# Substitutions in an antibody Fv against a HicB-like antitoxin

The target was a bacterial protein containing a HicB-like antitoxin domain.

Target sequence: MIDLPYSLVIEATEDPTFFGFYSPELEGFTGVGHSVEDCLYQARWGMREHVELLRGRSLPVPPESPDPVVTLRNESRPSVA

Starting Fv, with heavy (HC) and light (LC) chains each numbered sequentially: VH: QVQLQESGPGLVKPSETLSLTCTVSGFLDSEDGYHWVRQAPGKGLEWLGVITVAGYTRYNTPFTSRLTISVDTSKNQFSLKLSSVTAADTAVYYCARDEDEILVHWGQGTLVTVSS VL: EIVLTQSPDFQSVTPKEKVTITCRASQSIGTYLHWYQQKPDQSPKLLIKHASTLQSGIPSRFSGSGSGTDFTLTINSLEAEDAATYYCQQNYLLPPTFGQGTKLEIK

All structures and binding effects described here were computed, and none was measured.

(1) For HC Y56H + LC N91Y, predicted binding worsened greatly. In the starting design, HC Y56 in CDR-H2 lay against target Y41 and Q42, while LC N91 in CDR-L3 met target W45 and formed a backbone hydrogen bond with R48. The variant could not be placed reliably, so its contacts offered no explanation.

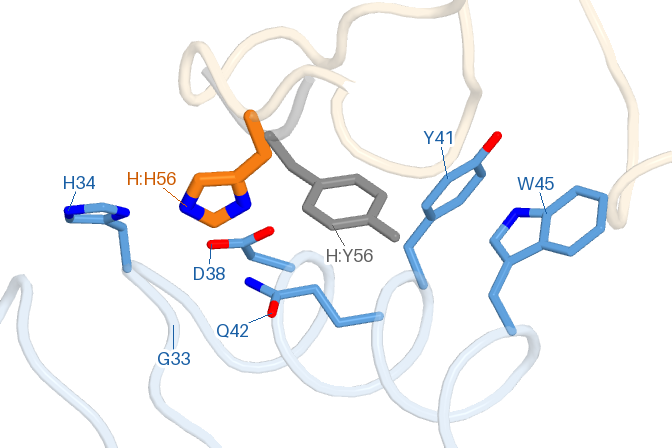
HC Y56H on the parent pose near target Y41 and Q42, with the old side chain gray, the new one orange and target residues blue. Only one of the repeated predictions is pictured each time, with dashes for its possible hydrogen bonds; the text follows the consensus of the predictions, so the two can differ.

(2) Given HC T52P + HC A54V, the model expected much weaker binding than for the parent sequence. These CDR-H2 positions had rested on target Y41 and D38, respectively. Proline only grazed both, valine lay against target H34 and S35, and HC Y56 left Y41 for target V32 and G33. The loop's new contacts apparently compensated poorly for the old ones.

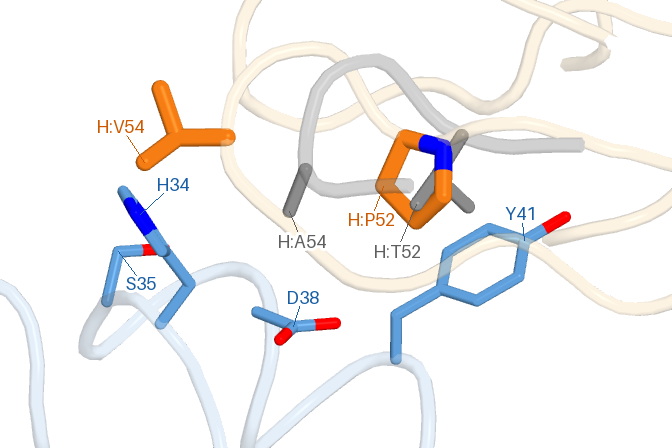
HC T52P + HC A54V with target H34, S35, D38 and Y41.

(3) Swapped into the parent sequence, HC D98N + HC D100I severely impaired predicted binding. In CDR-H3, D98 had hydrogen-bonded to target Y41, and D100 had formed a salt bridge with target R44. Removing both carboxylates plausibly weakened this polar anchorage, although no dependable structure emerged to confirm it.

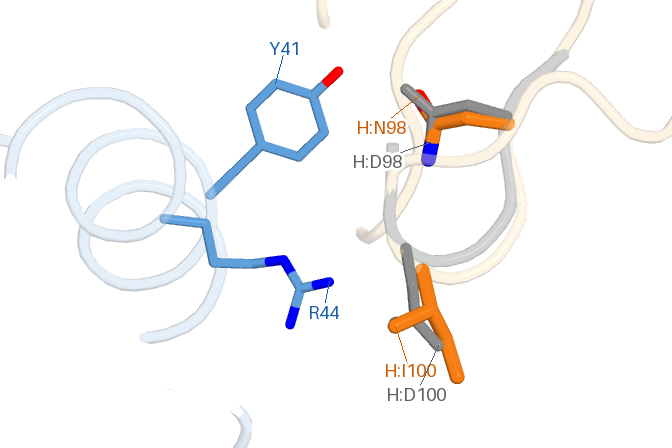
HC D98N + HC D100I on the parent pose, with target Y41 and R44.

(4) Grafting HC E31D + HC E101Q onto the parent sequence improved its modelled grip. The shorter D31 in CDR-H1 no longer pressed against target E37, though the like charges remained close. In CDR-H3, Q101 gave up salt bridges to target R44 and R48, kept its contacts with Y41, R44 and W45, and added a hydrogen bond to the Y41 backbone. An amide can donate such a bond where a carboxylate cannot, but either substitution could have supplied the gain. Both were carried forward.

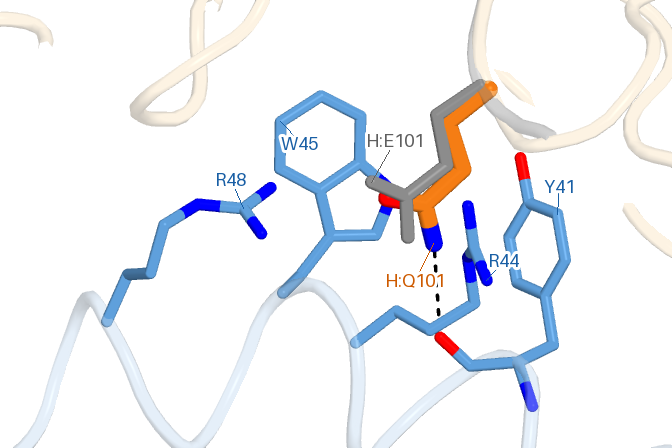
HC E101Q among target Y41, R44, W45 and R48.

(5) With HC Q101E + LC Y92D, the Fv was predicted to rank far below the parent sequence as a binder. LC Y92 in CDR-L3 had lain against target R48 and E52, hydrogen-bonding to both. An aspartate there might repel E52, while HC E101 lacked the amide that had bonded to the target Y41 backbone. The new contacts remained uncertain.

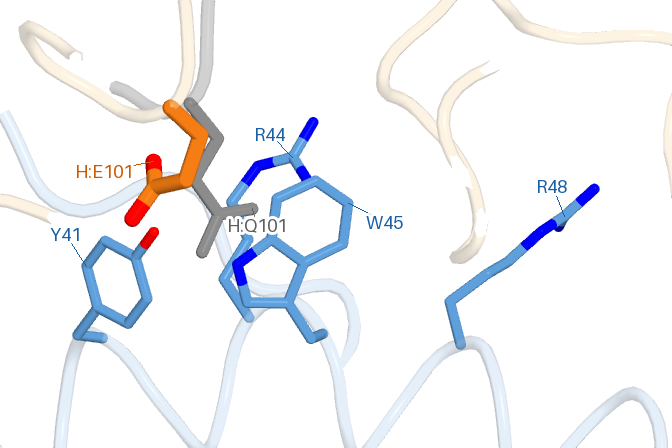
HC Q101E with target Y41, R44, W45 and R48.

(6) For HC D98N + LC N91H, computed binding worsened. The original residues had engaged target Y41, W45 and R48. The Fv now adopted a different pose, in which HC N98 merely brushed target F18 and LC H91 skimmed target H34. One or both original residues probably helped set the orientation.

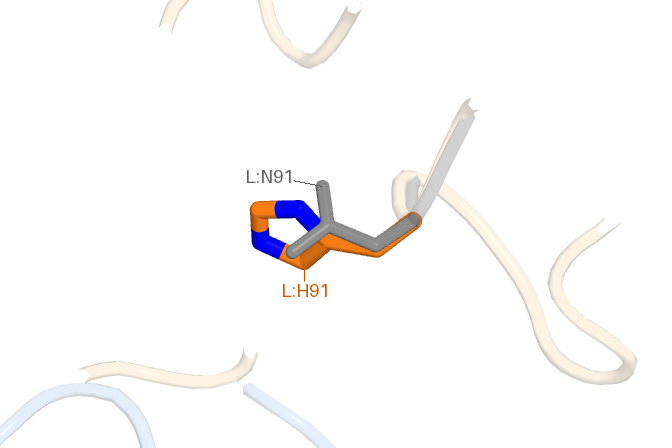
LC N91H, with the parent laid onto the variant's pose and no target residue near enough to draw.

(7) Given HC R58F + HC D100E, expected binding was greatly diminished. The salt bridges from HC R58 in CDR-H2 to target E49 and from HC D100 to target R44 both disappeared. Phenylalanine found no lasting partner, and the longer glutamate sat near the like charge of target D3. Conserving the acid had not preserved its pairing in this variant.

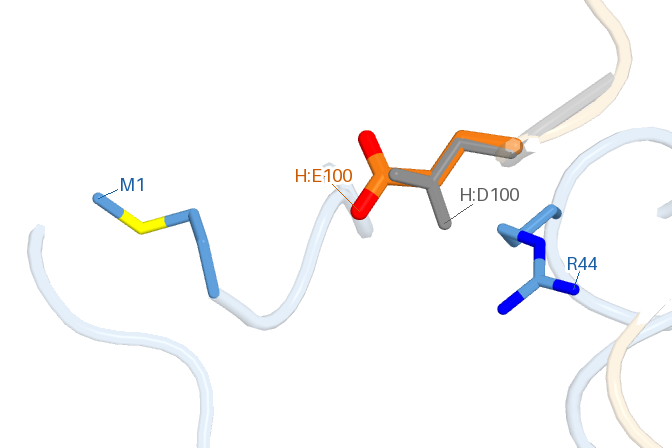
HC D100E with target M1 and R44.

(8) Introduced into the parent sequence, HC Q101W + LC N91Y sharply impaired modelled binding. Both amide residues had fitted against target W45, with HC Q101 also touching Y41 and R44. Two large aromatics may have overcrowded this face of the target helix, but the variant had no trustworthy pose to inspect.

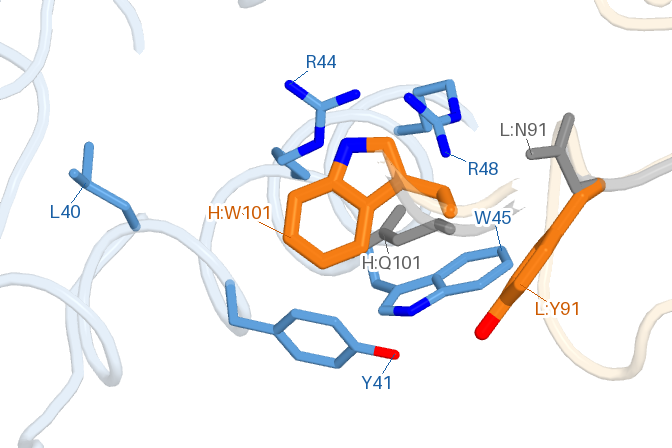
HC Q101W + LC N91Y on the parent pose, with target Y41, R44, W45 and R48.

(9) Grafting LC H50T onto the parent sequence tightened its predicted grip. The histidine in CDR-L2 had made only glancing contact with target D3, and threonine made no persistent contact. The gain belonged to this single substitution, although the contacts did not explain it. LC T50 joined the parent sequence.

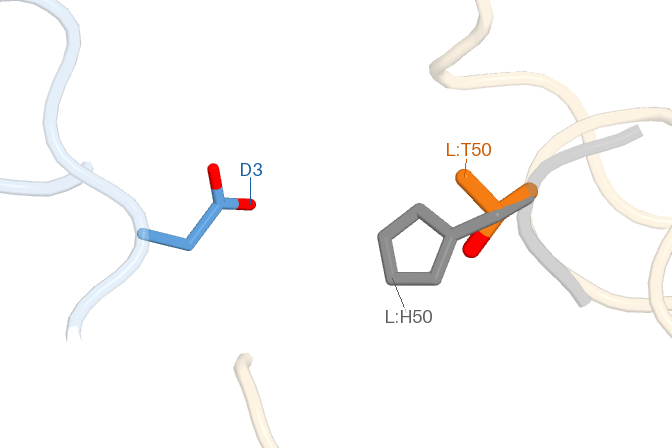
LC H50T with target D3.

(10) With LC Y32Q + LC L94Y, predicted binding fell far below that of the parent sequence. LC Y32 in CDR-L1 had both flanked and hydrogen-bonded to target R48, and LC L94 in CDR-L3 had rested on target W45. Losing a ring beside the arginine or adding bulk beside the tryptophan could have been responsible; the complex was too uncertain to tell.

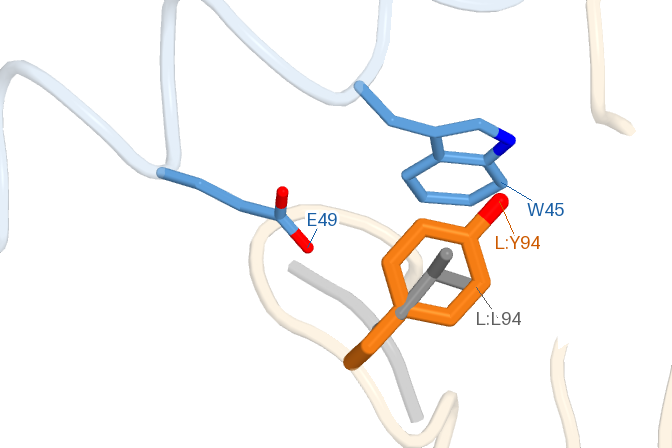
LC L94Y on the parent pose, with target W45 and E49.

(11) For HC G33A + LC L93F, modelled binding worsened greatly. HC G33 in CDR-H1 had just reached target Y41, while LC L93 in CDR-L3 nestled among target R48, E49 and E52. Both substitutions added volume, suggesting crowding, though no reliable arrangement was obtained.

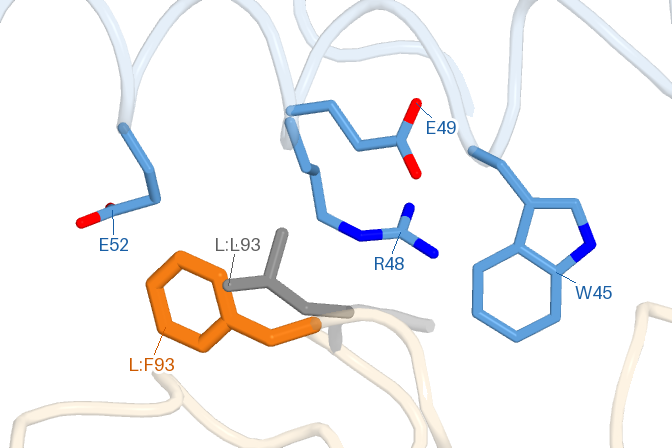
LC L93F on the parent pose, with target W45, R48, E49 and E52.

(12) Given HC D100N + HC Q101E, the model expected diminished binding. The pair moved a negative charge one step along CDR-H3. N100 lost the salt bridge to target R44, and E101 took it over but lacked glutamine's hydrogen bond to the target Y41 backbone. The placement of acid and amide therefore seemed to matter even at constant net charge.

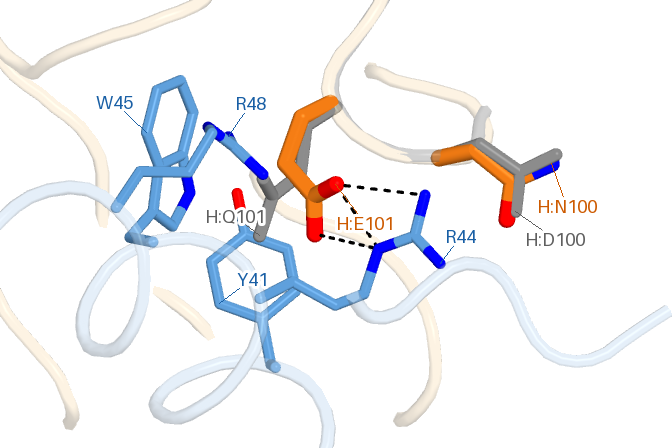
HC D100N + HC Q101E with target Y41, R44, W45 and R48.

(13) Swapped into the parent sequence, HC S30D + HC R58Y scarcely altered predicted binding. In CDR-H1, serine had grazed target E37, whereas aspartate lay against it despite their like charges. HC Y58 lost the salt bridge to target E49 and found no steady replacement. That bridge appeared dispensable, unless the two effects cancelled. Neither substitution was kept.

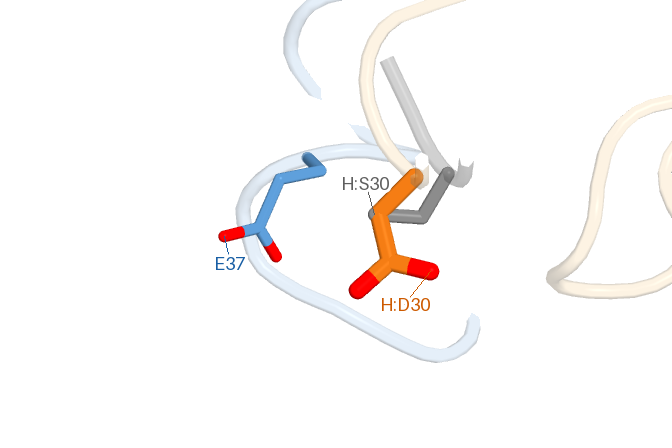
HC S30D beside target E37.

(14) Grafting HC D100Y + LC Y92V onto the parent sequence greatly loosened its computed grip. HC Y100 traded the salt bridge with target R44 for contact with target D3. LC V92 still touched target E52 but lost the hydrogen bonds to it and to R48. The pose shifted, and LC Q27 also lost its bond to E52, suggesting that the disruption spread beyond the substituted sites.

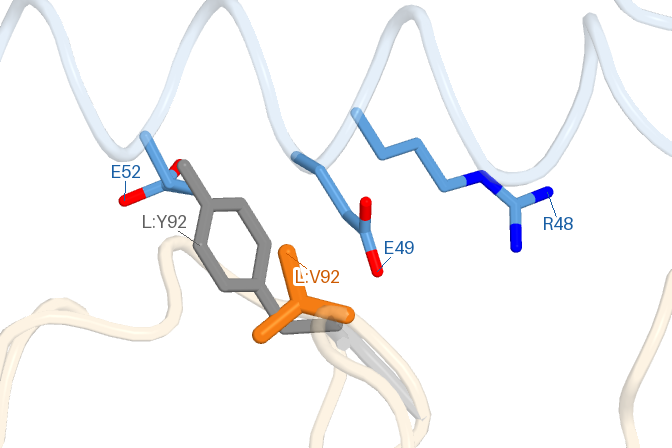
LC Y92V with target R48, E49 and E52, the parent laid onto the variant's pose.

(15) With HC D31E + LC Y92H, the Fv was predicted to rank about level with the parent sequence, which was retained. HC E31 again leaned on target E37. LC H92 lost tyrosine's contacts with target E52 but kept the packing and backbone hydrogen bond with R48. Compared with aspartate and valine, this suggested that a ring against R48 mattered more than the bond to E52.

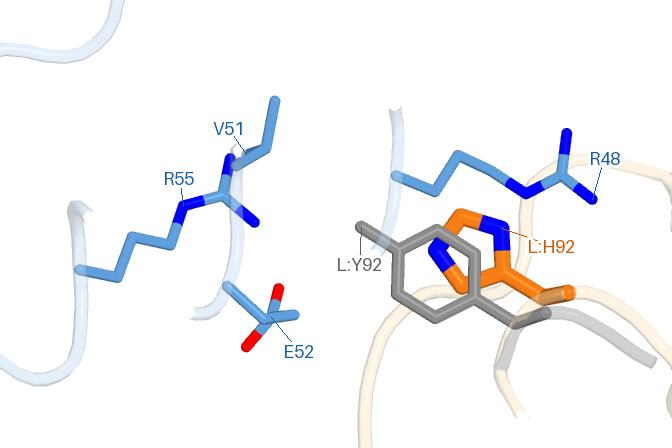
LC Y92H with target R48, V51, E52 and R55.

(16) For HC A54R, predicted binding worsened greatly. Alanine had sat against target D38. Arginine touched both D38 and target H34 but formed no salt bridge, despite the neighbouring acid. This CDR-H2 position seemed to need a small side chain, consistent with the earlier valine variant.

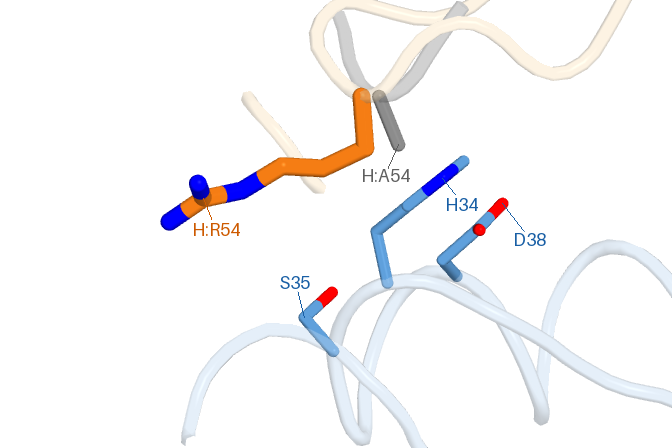
HC A54R with target H34, S35 and D38.

(17) Given HC D31E + HC Y56S, the model expected improved binding. Serine exchanged tyrosine's packing against target Y41 and Q42 for a hydrogen bond to target D38. HC T52 also bonded to D38, HC A54 reached target H34, and HC S30 settled against target E37, which HC E31 only brushed. The smaller residue at HC 56 may have let CDR-H2 seat more closely, although its effect was not isolated. Both substitutions were kept.

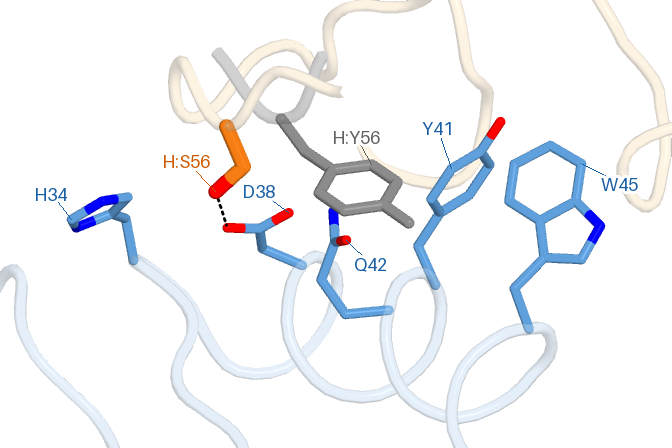
HC Y56S with target H34, D38, Y41, Q42 and W45.

Variant 17 was the best overall, with predicted binding far better than that of the start. It carried HC Y56S + HC E101Q + LC H50T, HC 31 having returned to glutamate.

Final sequence: VH: QVQLQESGPGLVKPSETLSLTCTVSGFLDSEDGYHWVRQAPGKGLEWLGVITVAGSTRYNTPFTSRLTISVDTSKNQFSLKLSSVTAADTAVYYCARDEDQILVHWGQGTLVTVSS VL: EIVLTQSPDFQSVTPKEKVTITCRASQSIGTYLHWYQQKPDQSPKLLIKTASTLQSGIPSRFSGSGSGTDFTLTINSLEAEDAATYYCQQNYLLPPTFGQGTKLEIK

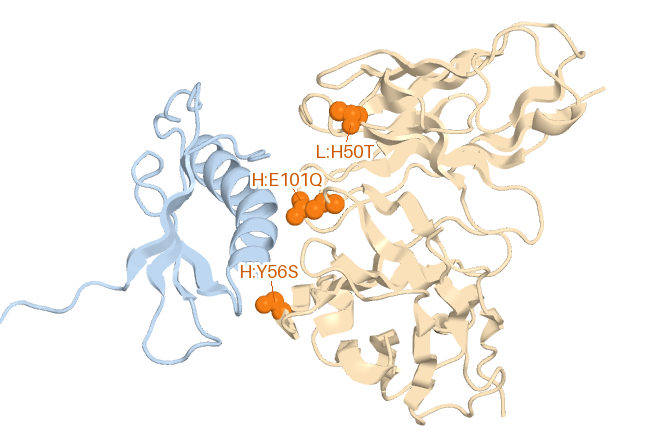
The final complex, with the target pale blue, the binder pale orange and side chains differing from the start as orange spheres.

The predictions favored a binder that covered the target's helical surface from E37 to R55, centred on Y41, R44, W45 and R48. In CDR-H3, they favored aspartates at HC 98 and 100, facing target Y41 and R44, and a neutral amide at HC 101. In CDR-H2, they favored small residues around target D38, with hydroxyls at HC 52 and 56 and alanine at HC 54. The preferred light chain offered rings at LC 32 and 92 against target R48, asparagine at LC 91, leucines at LC 93 and 94, and threonine rather than histidine at LC 50.

The changes to avoid were arginine at HC 54 and, on the evidence of paired substitutions only, added bulk around target W45 or replacement of HC D100. Salt bridges appeared unequal in value: those from HC 58 and HC 101 could be surrendered without a net predicted loss, whereas every variant that replaced HC D100 fared worse.